A tryptophan sits on a helix of the target, an ArsR-type helix-turn-helix protein from Anaerolineae, offering a broad aromatic face amid arginines and lysines. The binder set against it is a helical miniprotein of 94 residues. All structures and binding effects here are model predictions, and experiments might show otherwise.

Target sequence: MPGDLFGRTKDLTKCFKALSDIARLRIVAELAANAELNVSELVDALKVSQPLISWHLRRLEKVGLVEVRREGRQAYCSLNWGRLRRYLQDFTEVLGEAG

Starting binder: EEERVAEAFELFGIDEDEFKEFAREAVRRKFDDGDDSEDFAEDVLDEFFRTIAARVTDSEEYADGIHDQMEAFDEKASEIIAEVIEEVERERRR

That tryptophan is the target's Trp55. The binder's third helix lies across it, and the fourth runs past the target's Pro51 and Arg58. Each candidate is made from the working design, the best so far, and compared with it.

## Candidate 1: positions 30, 42 and 50

The binder receives Lys30→Phe, Glu42→Trp and Arg50→Glu. Benchmarked against the working design, it ranks lower for predicted binding and has no reliable pose. In the binder's third helix, Glu42 normally pairs with the target's Lys62, and Arg50 with the target's Asp21. Tryptophan removes one charge and glutamate reverses the other, so either could be responsible. Lys30 has no steady contact to lose.

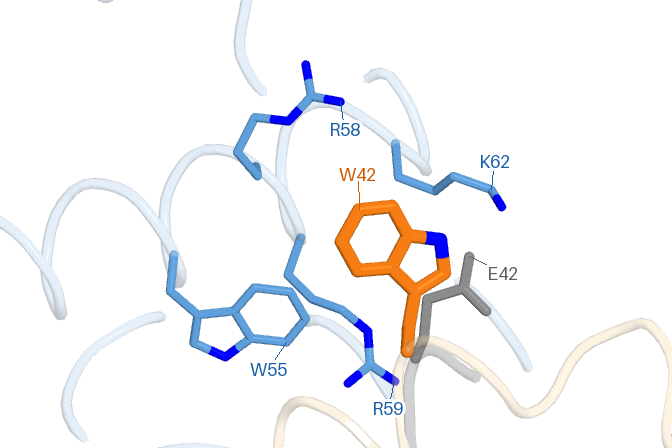
Glu42→Trp near the target's Trp55, Arg59 and Lys62, with the old side chain gray, the new one orange and target residues blue. Each close-up shows one of several predicted models, with close polar atoms joined by dashes; some don't hold up in repeat predictions, and the text doesn't count them.

## Candidate 2: positions 42, 45 and 46

Under Glu42→Asp, Leu45→Asp and Asp46→Asn, the interface is predicted to weaken, and no dependable pose emerges. The binder's Leu45 ordinarily rests on the target's Trp55, while Asp46 hydrogen-bonds to that ring and forms salt bridges with the target's Arg24 and Arg59. Shortening one acid, neutralizing another and putting a charge against an aromatic face are all plausible costs.

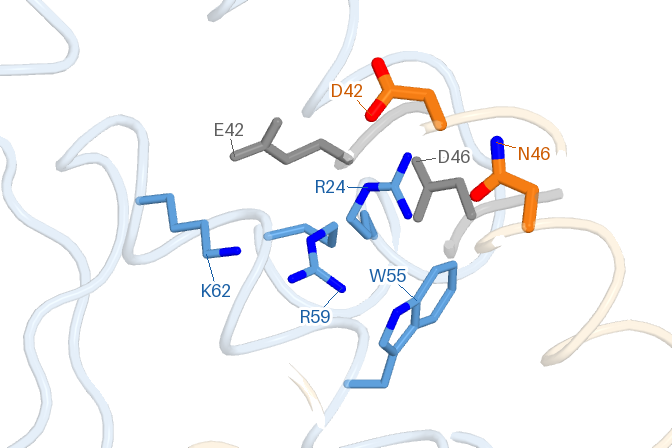
Asp46→Asn and Glu42→Asp with the target's Arg24, Trp55, Arg59 and Lys62.

## Candidate 3: position 46

With Asp46→Asn alone, the candidate behaves in the model as a compromised binder, again without a trustworthy placement. Asparagine keeps the size of aspartate and can still hydrogen-bond, but it cannot form salt bridges with the target's Arg24 and Arg59. The negative charge therefore seems to matter in itself.

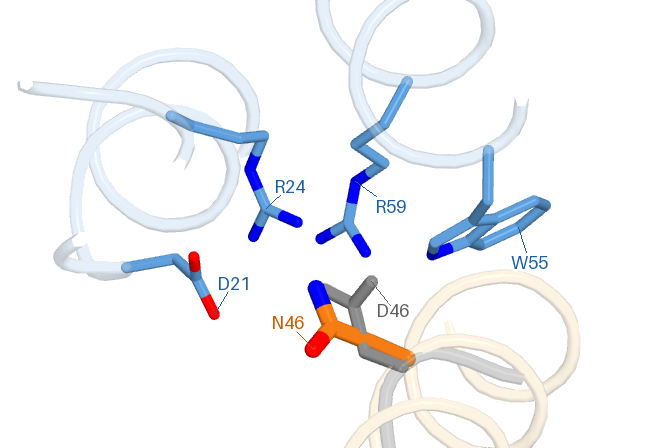
Asp46→Asn, laid onto the earlier design's pose, beside the target's Asp21, Arg24, Trp55 and Arg59.

## Candidate 4: positions 38, 49, 53 and 62

The replacements are Glu38→Asp, Phe49→Tyr, Ala53→Val and Tyr62→Gly. This candidate ranks far below the working design for predicted binding, and its placement is uncertain. The binder's Phe49 had nestled against the target's Leu52 and Trp55, where an added hydroxyl may be unwelcome. A shorter acid at loop position 38 might also fall short of the target's Lys10. The binder's Ala53 and Tyr62 had little or no contact.

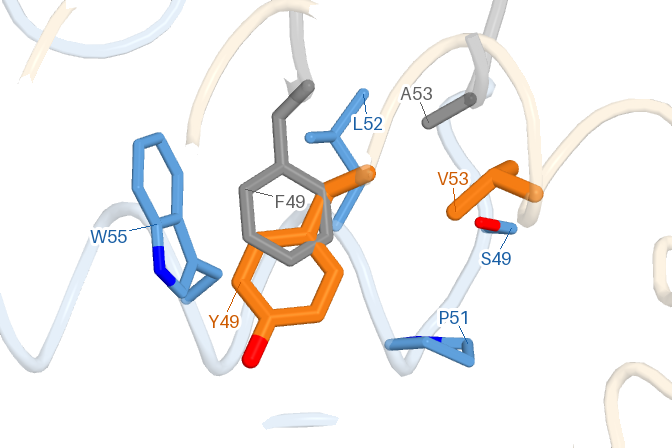
Phe49→Tyr and Ala53→Val near the target's Pro51, Leu52 and Trp55.

## Candidate 5: position 66

Under Ile66→Tyr, the interface is expected to grow stronger. Like the isoleucine, this tyrosine in the binder's fourth helix lies against the target's Gln50 and Pro51. Aromatic rings stack well on proline, and a broader, flatter contact may explain the gain. Nearby, the binder's Met70 trades the target's Pro51 for Trp55, and Phe49 loses touch with the target's Leu52. Tyr66 enters the working design.

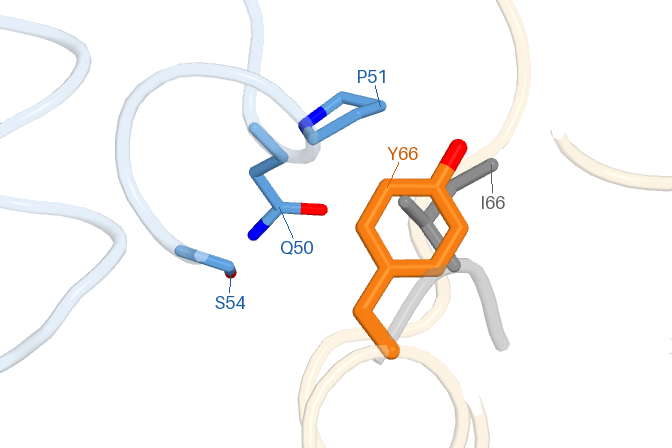
Ile66→Tyr with the target's Gln50, Pro51 and Ser54.

## Candidate 6: positions 42, 75 and 78

Carrying Glu42→Phe, Glu75→Asp and Ser78→Asp, the candidate is modelled as a severely compromised binder with no settled pose. The binder's Glu42 had been bridging the target's Arg59 and Lys62, which phenylalanine cannot do. Positions 75 and 78 had no steady target contact, so suspicion falls on the lost acid, although two new aspartates could also destabilize the fourth helix.

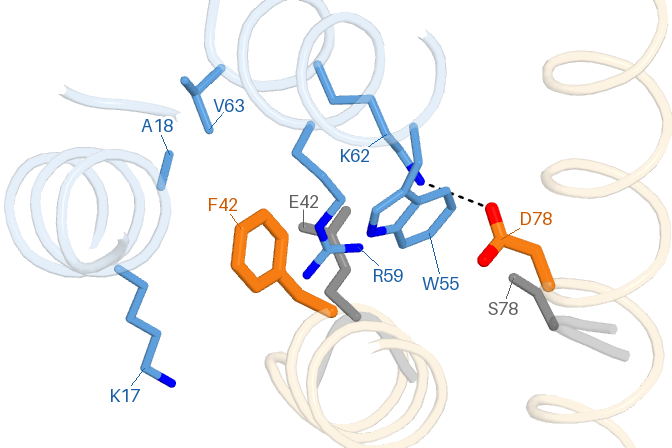
Glu42→Phe and Ser78→Asp, with target residues including Trp55, Arg59 and Lys62.

## Candidate 7: positions 43, 46 and 66

Asp43→Asn, Asp46→Glu and Tyr66→Phe together rank far lower for predicted binding than the working design. The pose shifts. The binder's Glu46 keeps its charge but loses the salt bridges to the target's Arg24 and Arg59, lying instead against Trp55 and near the like-charged Asp21. The binder's Asn43 lets go of Arg59, and Phe66 keeps the target's Pro51 but not Gln50. Side-chain length may matter at position 46, though that replacement is not tested alone.

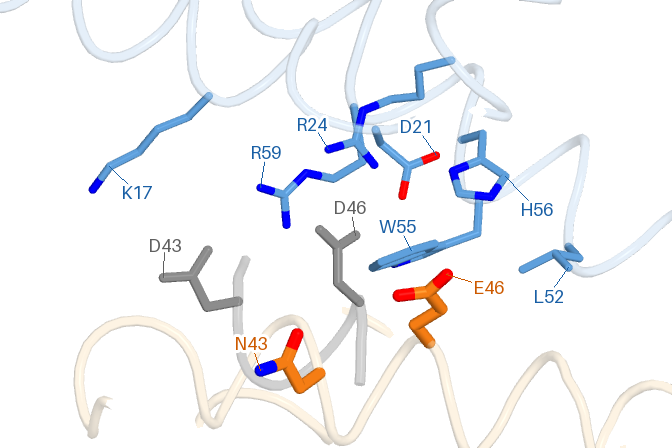
Asp46→Glu and Asp43→Asn among the target's Lys17, Asp21, Arg24, Trp55 and Arg59.

## Candidate 8: positions 42, 45 and 64

With Glu42→Asn, Leu45→Tyr and Asp64→Glu, the computed interface becomes much weaker, and the binder finds no convincing position. Asparagine forfeits the salt bridges to the target's Arg59 and Lys62, and tyrosine may crowd the target's Trp55 where leucine fitted. The binder's Asp64 had paired with the target's Arg73, a role glutamate could in principle keep.

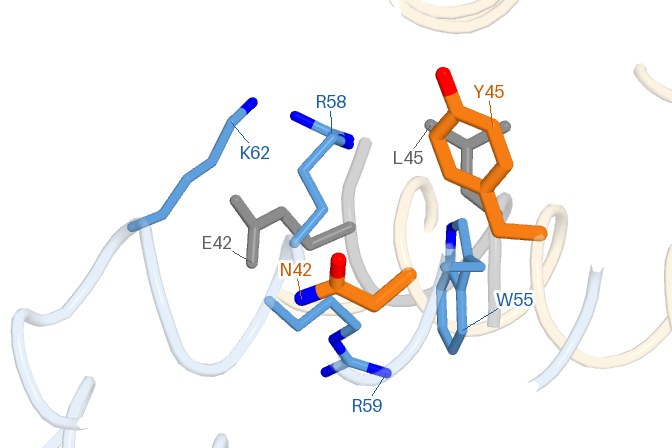
Glu42→Asn and Leu45→Tyr beside the target's Trp55, Arg58, Arg59 and Lys62.

## Candidate 9: positions 60, 62, 64 and 71

The candidate with Glu60→Gly, Tyr62→Asp, Asp64→Gly and Glu71→Arg behaves as an improved binder in the prediction. At the start of the binder's fourth helix, Gly64 gives up a salt bridge with the target's Arg73 for a hydrogen bond between their backbones. The binder's Ala63 gains one too and meets the target's Val39, while Asp62 now leans on Arg73. Removing a side chain may let the main chains approach.

The binder's Arg71 lies along the target's Arg58 despite their like charges, and Gly60 makes no steady contact. Some contacts lapse, including the hydrogen bond from the binder's Asp46 to Trp55. All four replacements are kept, with the credit undivided.

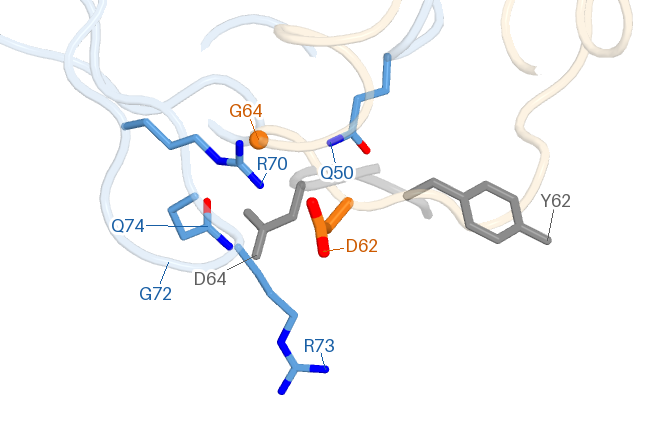
Asp64→Gly and Tyr62→Asp near the target's Arg70, Gly72, Arg73 and Gln74.

## Candidate 10: positions 39, 63, 71 and 74

Set against the updated working design, Asp39→Asn, Ala63→His, Arg71→Leu and Asp74→Asn rank far lower for predicted binding. No reliable pose results. The binder's Ala63 had fitted against the target's Val39 and Gln74, where histidine may be too large. The binder's Asp74 had formed salt bridges with the target's Arg58 and Lys62, which an amide cannot preserve. Any effect of binder positions 39 and 71, formerly against the target's Lys17 and Arg58, is obscured.

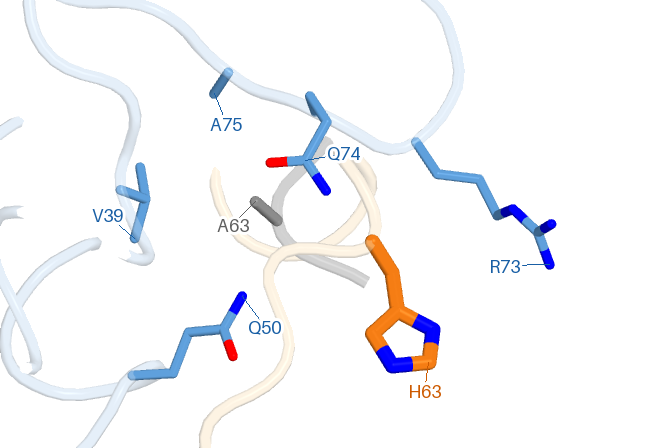
Ala63→His, laid onto the earlier design's pose, near the target's Val39, Arg73, Gln74 and Ala75.

## Candidate 11: position 46

Under Asp46→Leu alone, the interface is predicted to become far weaker. The leucine does touch the target's Trp55, but the salt bridges to Arg24 and Arg59 disappear, as do the binder's more distant pairings with the target's Lys10 and Lys17. The binder's Glu42 picks up Arg24, apparently without making good the loss. Taken with the asparagine and glutamate candidates, this suggests a position suited to a side chain both short and negative.

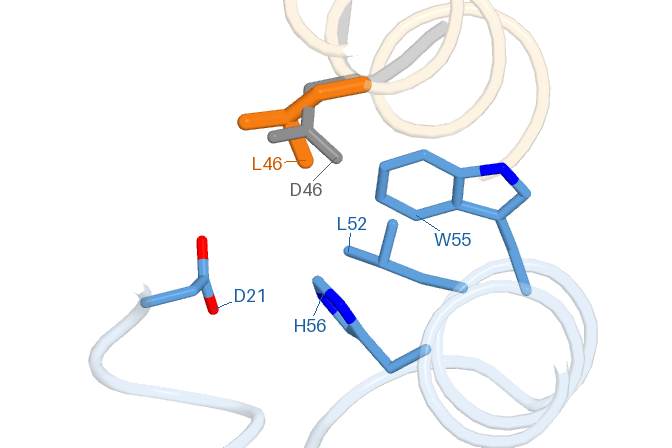
Asp46→Leu, with the old binder laid onto the new pose, near the target's Asp21, Leu52, Trp55 and His56.

## Candidate 12: positions 4, 49, 56 and 58

Arg4→Lys, Phe49→Leu, Val56→Ala and Asp58→Gly yield what the model treats as a much poorer binder. The binder's Leu49 keeps the target's Trp55 but loses Leu52, and in the following loop Ala56 keeps Leu52 but loses Pro51. Two smaller side chains probably leave this nonpolar patch underfilled. The binder's Gly58 only grazes the target, and Lys4 removes a close approach of like charges with the target's Arg70, with no net benefit.

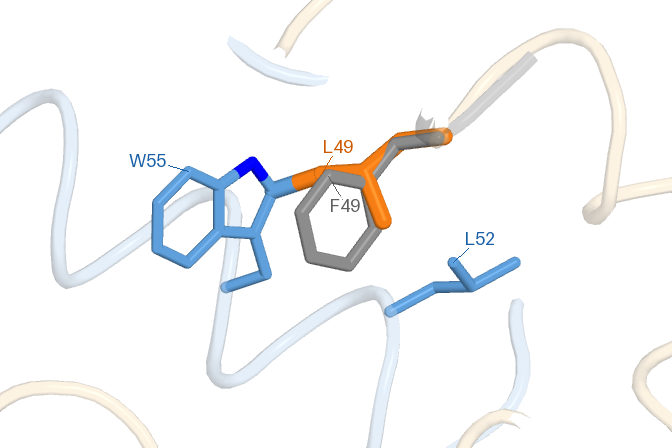
Phe49→Leu beside the target's Leu52 and Trp55.

## Candidate 13: positions 11, 49, 62 and 74

Compared with the working design, the combination of Leu11→Phe, Phe49→Tyr, Asp62→Leu and Asp74→Glu ranks far lower in predicted binding. The binder's Phe11 gains contact with the target's Pro51, but the other replacements each lose a partner. Tyr49 misses the target's Leu52, Leu62 leaves the target's Arg73, and Glu74 keeps its salt bridge with the target's Arg58 but not Lys62. The binder's Ala63 also loses its backbone bond to Arg73, so the cost may be spread widely.

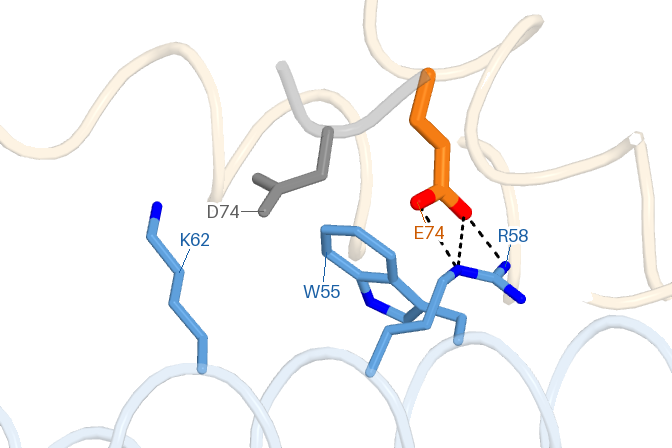
Asp74→Glu with the target's Trp55, Arg58 and Lys62.

## Candidate 14: positions 63, 65 and 71

Under Ala63→Ser, Gly65→Glu and Arg71→Ile, the modelled interface becomes stronger. The binder's Ser63 stays against the target's Val39 and exchanges the backbone bond to Arg73 for hydrogen bonds with the target's Gln74 and the backbone of Ala75. A small polar group seems to suit this strand edge. The binder's Ile71 keeps contact with the target's Arg58 without bringing a positive charge. Glu65 only brushes the target but may steady its helix better than glycine. All three join the working design, their separate contributions unknown.

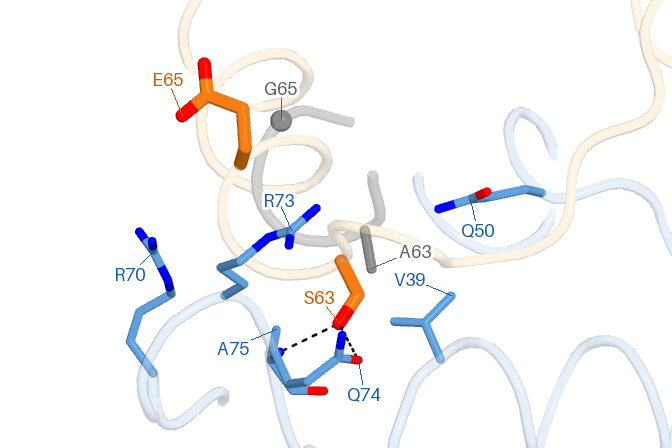
Ala63→Ser and Gly65→Glu near the target's Val39, Arg70, Arg73, Gln74 and Ala75.

## Candidate 15: positions 43, 58, 66 and 74

With Asp43→Gln, Asp58→Gln, Tyr66→Asn and Asp74→Lys, the candidate is expected to be a badly compromised binder, and its pose is unresolved. The binder's Lys74 puts a positive charge where an acid paired with the target's Arg58 and Lys62. Asn66 removes the ring that covered the target's Gln50, Pro51 and Ser54. Both are likelier causes than binder positions 43 and 58, which made only glancing contact.

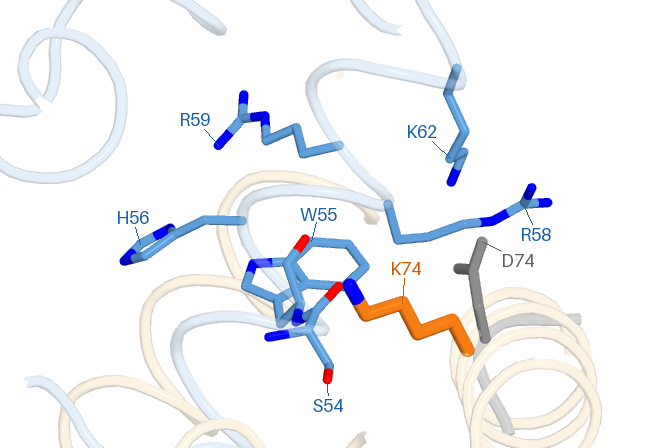
Asp74→Lys, laid onto the earlier design's pose, near the target's Trp55, Arg58 and Lys62.

## Candidate 16: positions 43, 45, 50 and 52

Benchmarked against the working design, Asp43→Leu, Leu45→Phe, Arg50→Lys and Ile52→Glu rank lower for predicted binding. The binder's Phe45 still meets the target's Trp55, Lys50 still pairs with the target's Asp21, and Leu43 and Glu52 make no steady contact. These contacts do little to explain the decline. Its source may be indirect, since the binder's Asp46 loses the target's Arg24 and Glu42 trades its salt bridge with Lys62 for one with Arg59.

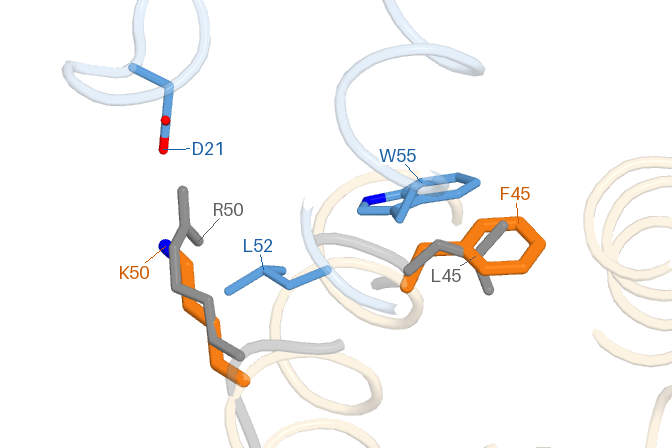
Arg50→Lys and Leu45→Phe with the target's Asp21, Leu52 and Trp55.

## The resulting design

Candidate 14 is the best overall, with a confidently modelled interface and predicted binding far better than at the start. It carries Glu60→Gly, Tyr62→Asp, Ala63→Ser, Asp64→Gly, Gly65→Glu, Ile66→Tyr and Glu71→Ile, the last by way of arginine.

Final binder: EEERVAEAFELFGIDEDEFKEFAREAVRRKFDDGDDSEDFAEDVLDEFFRTIAARVTDSGEDSGEYHDQMIAFDEKASEIIAEVIEEVERERRR

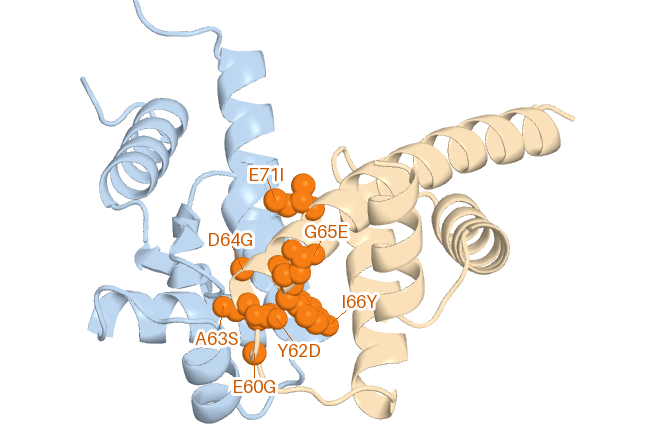
The whole final complex, with the target pale blue, the binder pale orange and side chains that differ from the start as orange spheres.

The predictions favor a nonpolar center bordered by well-placed acids. The binder's Leu45, Phe49, Val56 and Met70 cover the target's patch around Pro51, Leu52 and Trp55, and tyrosine is preferred to isoleucine at binder position 66. Asp46 is the best-supported requirement, reaching the target's Arg24 and Arg59. The binder's Glu42 and Asp74 attend to the target's Lys62 and Arg58, while Glu38 and Arg50 pair with the target's Lys10 and Asp21. Near the target's Arg73 loop, the model favors small binder residues that can hydrogen-bond to the backbone, here Ser63 and Gly64.

Above all, the predictions argue against removing the charge at binder position 46. With less certainty, because these replacements come in groups, they also discourage neutralizing or resizing the acids at 42 and 74, replacing Leu45 or Phe49, and adding bulk at 63.